The target was a tRNA intron endonuclease catalytic domain-containing protein from Acidianus.

Target sequence: MTETKVEELLTKIMSSKISEKDLQELQAIYSNDKNFWNKISVVIDLRLRSKKAKISSKVDNLIYLYDSSGKVIGIVIIYNENEPLKINEIFKFIEIAKSSNVDAYLAIIDKYGDITYYNLSEVSLSKG

Starting nanobody, numbered sequentially along the chain: EVQLVESGGGLVQAGGSLRLSCVASGITASGKALAWYRQPPGNERDWVATIIKGVITYADSVKGRFTVSRDNAKNTLYLQMNSLEPEDTATYYCWDYTREIWGQGTLVTVSS

The structures and binding effects described here, however plausible, were computed rather than measured.

## Variant 1: G54K

The swap G54K replaced a glycine in the binder's CDR2 loop that had no lasting contact with the target. The modelled interaction got much weaker, so the starting design remained the baseline, the best design so far. Lysine found no partner either, and the binder's CDR3 lost contacts with target Q27 and Y30. The loop may need glycine's backbone freedom.

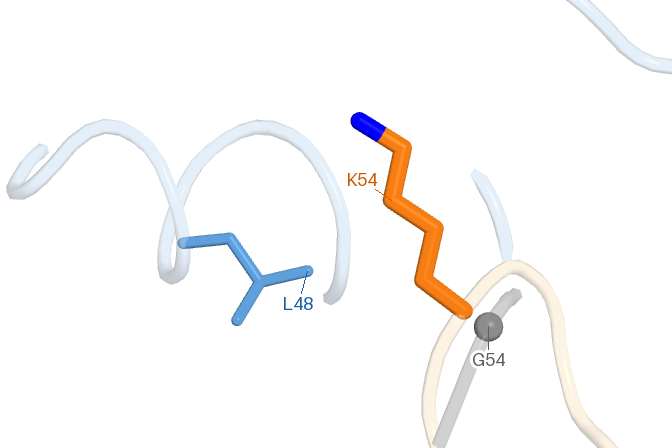
G54K near target L48, with the old residue in gray, the new one in orange and the target in blue. Dashes in these pictures mark polar contacts in a single prediction; the text follows the consensus of the predictions, so the two can differ.

## Variant 2: Y97Q and E100K

Both swaps lay in CDR3, where Y97 rested against target Q27 and W37, and both its backbone and E100 hydrogen-bonded to Q27. The pair was far inferior by the score and was dropped. Q97 made hydrogen bonds to target L23 and Q27, and K100 to target S31, but these apparently could not replace what the old side chains supplied.

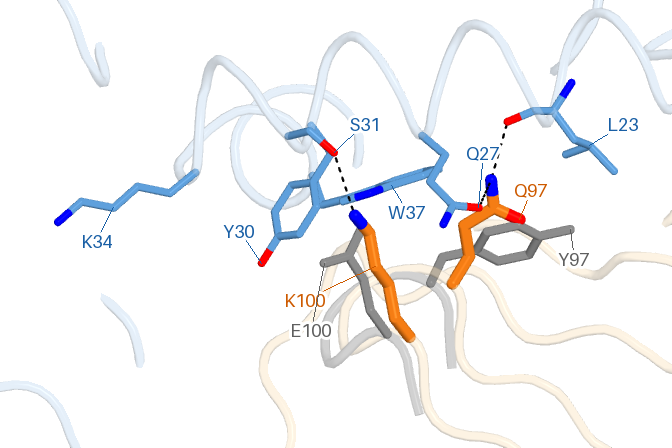
Y97Q and E100K with target L23, Q27, S31 and W37.

## Variant 3: E100K

Here E100K alone replaced the glutamate bonded to target Q27. It was predicted to impair binding greatly and was discarded. Lysine only grazed Q27, so the lost hydrogen bond or the reversed charge was probably responsible.

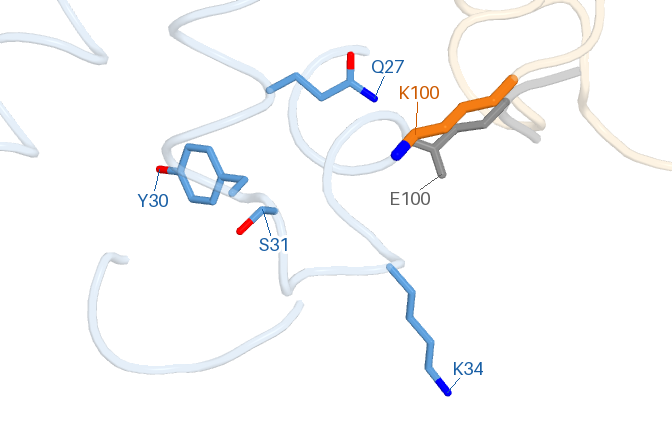
E100K with target Q27, Y30, S31 and K34.

## Variant 4: V55F

V55F enlarged a CDR2 valine that touched target M14. The modelled interaction got stronger, and this variant became the baseline. Phenylalanine reached target I13, M14, I44 and L48, probably covering a hydrophobic patch between helices that valine was too short to span.

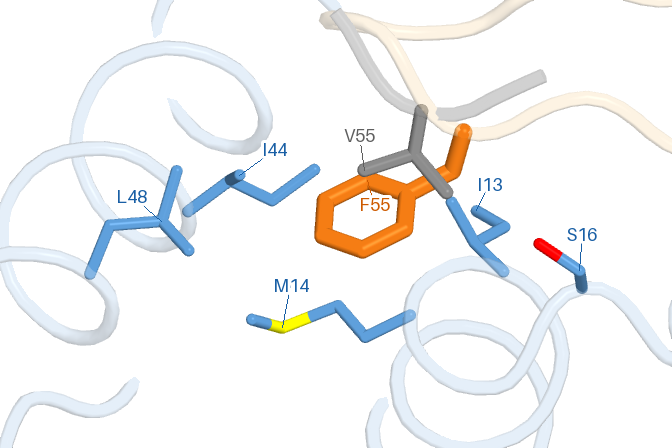
V55F with target I13, M14, I44 and L48.

## Variant 5: F55L and Y97E

F55L replaced the ring on that patch, while Y97E replaced a tyrosine now lying against target L23, Y30 and W37. By the score, the result was far inferior to the baseline. L55 fell short of target I44 and L48, and E97 only brushed Q27 and W37. Lost aromatic packing at either site could explain the decline.

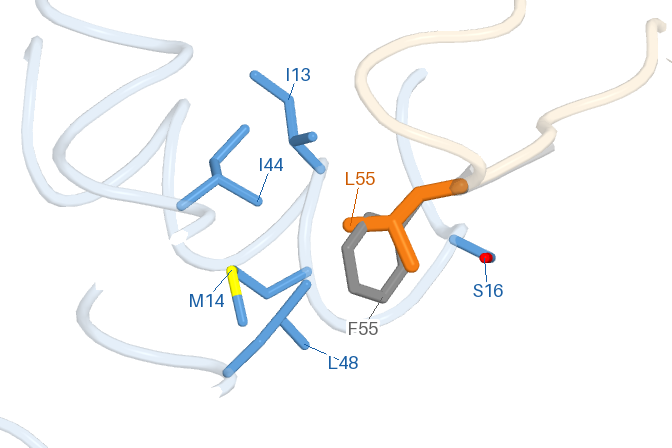
F55L with target I13, M14, I44 and L48.

## Variant 6: A33T and I56Y

A33 in CDR1 touched target W37, and I56 in CDR2 bonded through its backbone to target S16. Together, A33T and I56Y made the modelled interaction much weaker, and neither was kept. Both contacts survived, but binder K32 lost its hold on target W37 and N38. Added bulk may have displaced it, though neither swap was tested alone.

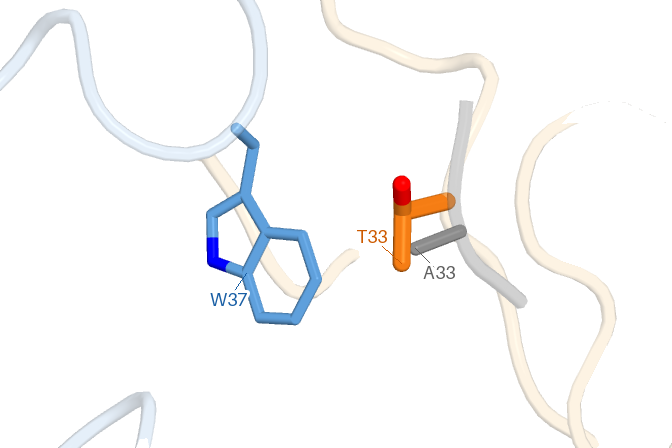
A33T with target W37.

## Variant 7: T57S

T57S removed a methyl group from a CDR2 residue lying against target S16 and I18. The swap was predicted to improve binding and joined V55F in the baseline. Serine hydrogen-bonded to the backbone of both residues, and binder W47 gained contact with target S19. The smaller side chain probably let its hydroxyl settle closer to this target loop.

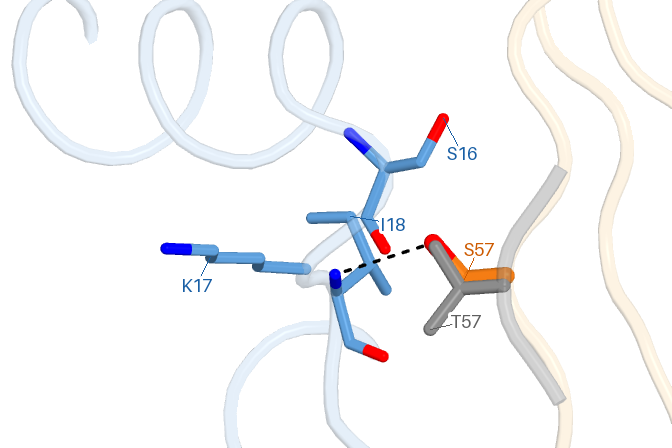
T57S with target S16, K17 and I18.

## Variant 8: T98Y

In CDR3, T98Y replaced a threonine that only skimmed target W37. Predicted binding was essentially unchanged, and the baseline stood. Tyrosine leaned on W37 while binder K32 lost packing against target W37 and N38, so gain and loss may have cancelled.

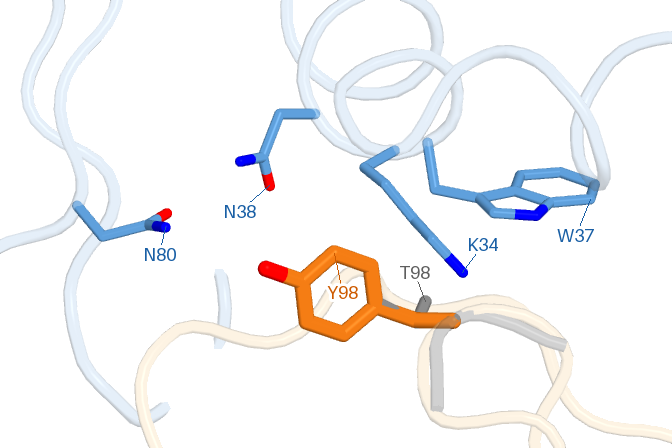
T98Y with target K34, W37, N38 and N80.

## Variant 9: S57L

S57L replaced the serine bonded to the backbone of target S16 and I18. The modelled interaction got far weaker, so serine stayed. Leucine touched both residues, but its side chain could not hydrogen-bond, and binder I56 also lost its bond to S16. Exposed backbone here seems to suit a small polar partner.

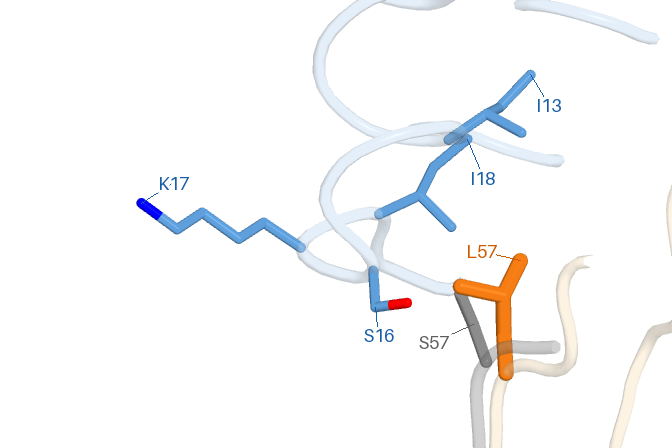
S57L with target I13, S16, K17 and I18.

## Variant 10: K53W and F55K

In CDR2, K53 touched target I44, formed a salt bridge with D45 and bonded to the G113 backbone, while binder F55 covered the hydrophobic patch. Combining K53W with F55K was inferior by the score and was not carried forward. W53 lay against target S41, I44 and L48 without either polar link, and K55 reached only I13 and M14. Both losses plausibly contributed.

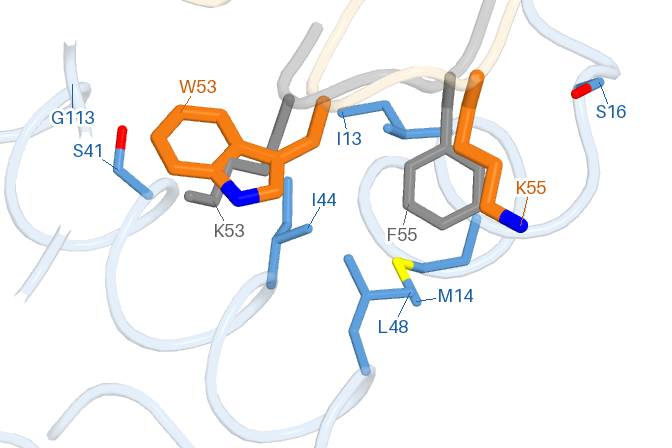
K53W and F55K with target I13, M14, S41, I44 and L48.

## Variant 11: K53R and T98S

K53R changed the partner of target D45, and T98S trimmed the threonine at the edge of target W37. The variant was about level by the score, leaving the baseline in place. Arginine preserved the salt bridge and the bond to target G113, while S98 touched W37. Either positive side chain appears workable at position 53.

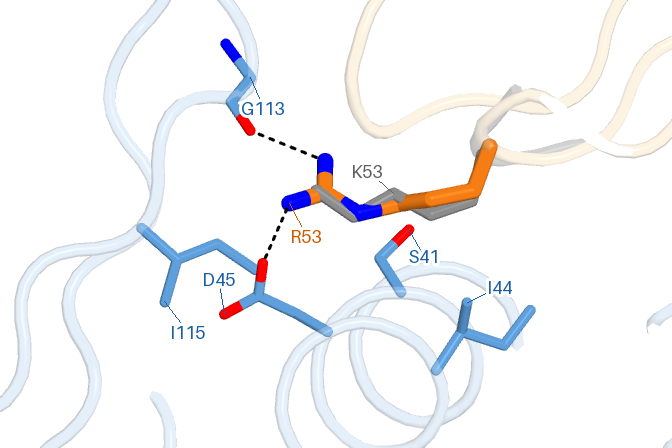
K53R with target S41, I44, D45 and G113.

## Variant 12: I52W

I52W enlarged a CDR2 residue nestled against target I13 and W37. It was predicted to impair binding severely and was rejected. Tryptophan added target L26 to those contacts, but binder K32 and Y97 lost some of their packing. The large ring probably crowded a space that isoleucine already filled.

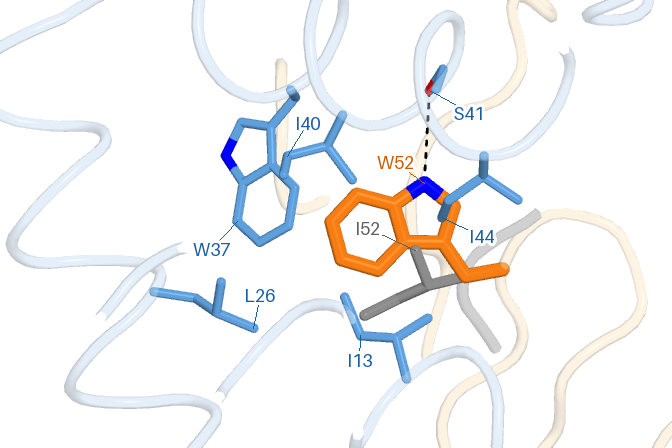
I52W with target I13, L26 and W37.

## Variant 13: K32Y and E100Y

K32 in CDR1 touched target W37, S41 and I109 and hydrogen-bonded to N38, while binder E100 now rested on target Y30. With K32Y and E100Y, the modelled interaction got weaker than the baseline's. Y32 touched only target G113, and Y100 stayed on Y30 as binder Y97 left it. Either swap could have been the cause.

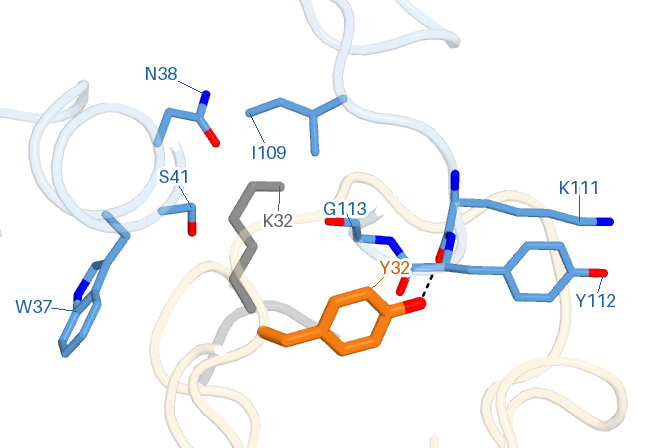
K32Y with target W37, N38, I109 and G113.

## Variant 14: K32L

K32L replaced that same N38-bonded lysine with an uncharged side chain. Predicted binding held steady, and the swap was not adopted. Leucine retained only target W37 and S41, suggesting that the charge and the hydrogen bond were dispensable. Lost K32 contacts are therefore an uncertain explanation for other variants' outcomes.

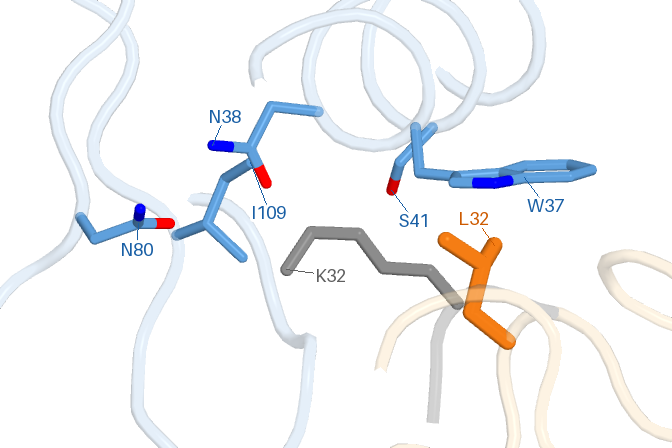
K32L with target W37, N38, S41 and I109.

## Variant 15: Y97I

Y97I removed a CDR3 ring that, in this baseline, lay against target Y30 and W37, with a backbone bond to W37. The variant proved inferior by the score and was set aside. Isoleucine touched only target L23, probably lacking the reach and flat face to engage the aromatic pair.

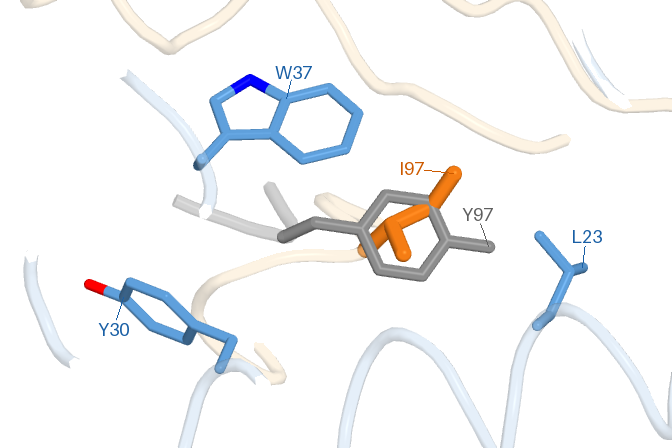
Y97I with target L23, Y30 and W37.

## Variant 16: Y97W

Y97W put a larger ring in place of the tyrosine beside target Y30 and W37. This was predicted to impair binding, so tyrosine remained. Tryptophan contacted target L23, Q27 and W37 but not Y30, suggesting that the ring's shape matters as well as its aromatic character.

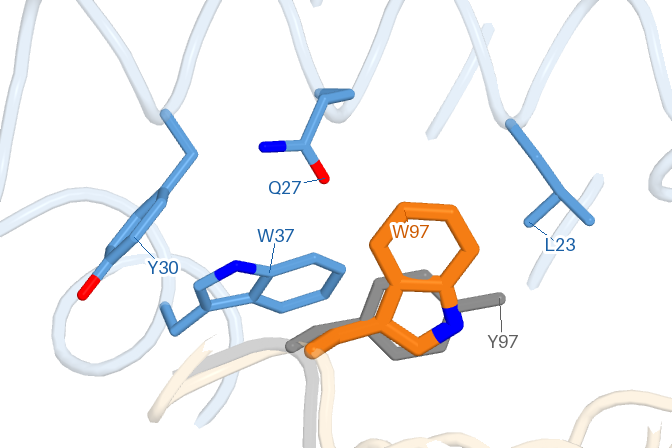
Y97W with target L23, Q27, Y30 and W37.

## Variant 17: I56P and T98Y

I56P changed the CDR2 residue whose backbone bonded to target S16, and T98Y replaced the threonine grazing target W37. The pair was superior by the score, and both entered the baseline. P56 kept the S16 bond, while Y98 lay against target Y30, made a backbone bond to it and hydrogen-bonded to target N80. Since T98Y alone had been neutral, proline may have helped by stiffening CDR2, either independently or together with the tyrosine.

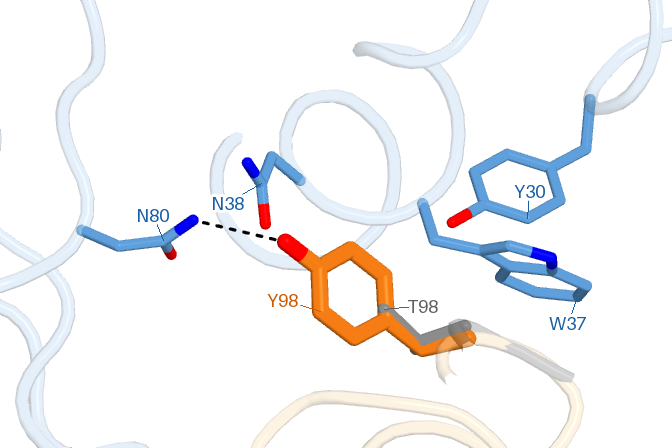
T98Y with target Y30, W37, N38 and N80.

## Variant 18: F55A and P56A

F55A and P56A removed the ring on the hydrophobic patch and the proline bonded to target S16. The modelled interaction got much weaker, and the baseline held. A56 preserved the backbone bond, but A55 scarcely reached target I13 and S16. Uncovering the patch was a likely cost, perhaps compounded by a looser loop.

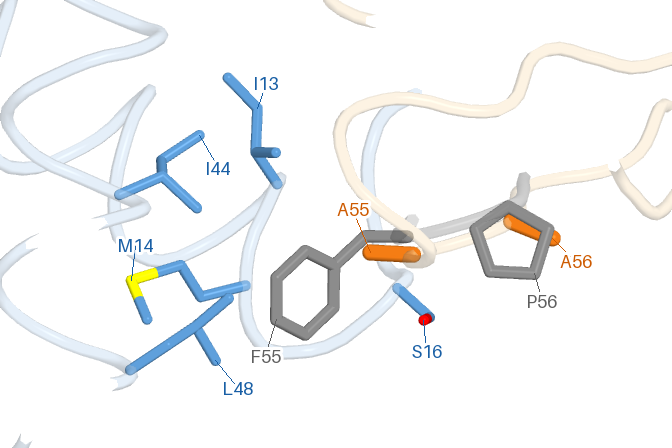
F55A and P56A with target I13, M14, S16, I44 and L48.

## Variant 19: Y97P

Y97P replaced a tyrosine now touching target L23, Q27 and W37, with a backbone bond to Q27. It was predicted to impair binding and was not kept. Proline retained only packing against Q27, and binder K32 and Y98 lost their bonds to target N80. Losing the aromatic ring and constraining the backbone may both have mattered.

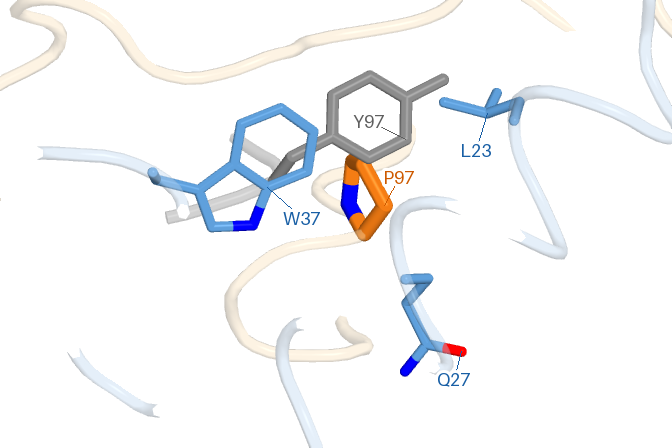
Y97P with target L23, Q27 and W37.

## The final design

The best design overall was variant 17, carrying V55F, I56P, T57S and T98Y. It was far superior to the start by the score, and its interface was predicted with confidence.

Final sequence: EVQLVESGGGLVQAGGSLRLSCVASGITASGKALAWYRQPPGNERDWVATIIKGFPSYADSVKGRFTVSRDNAKNTLYLQMNSLEPEDTATYYCWDYYREIWGQGTLVTVSS

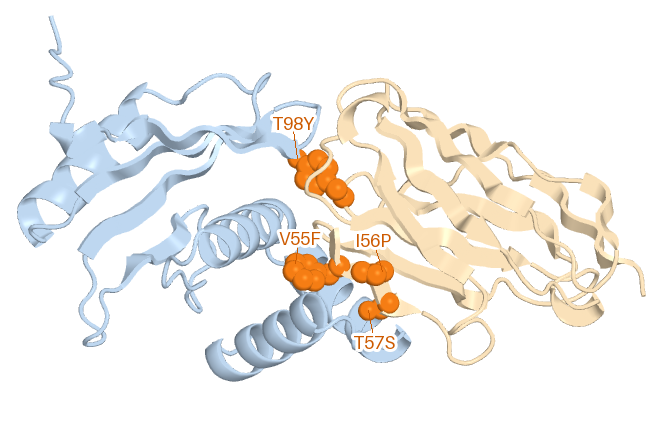
The final complex, with the target in pale blue, the binder in pale orange and the changed side chains as orange spheres.

## What the predictions favored

In the binder's CDR2, the predictions favored phenylalanine at 55 across target I13, M14, I44 and L48, and a small hydroxyl side chain at 57 against the target's S16–I18 loop. They also supported a medium-sized hydrophobic residue at 52 and a positive charge at 53 facing target D45. In CDR3, they favored tyrosine at 97 beside target W37 and glutamate at 100 near target Q27. Proline at 56 and tyrosine at 98 were favored as a pair, while position 32 tolerated leucine.

The swaps to avoid, by these predictions, were lysine at binder positions 54 or 100, added bulk at 52 or 57, and any of the tested replacements for Y97. Every combination that removed F55 also weakened the modelled interaction.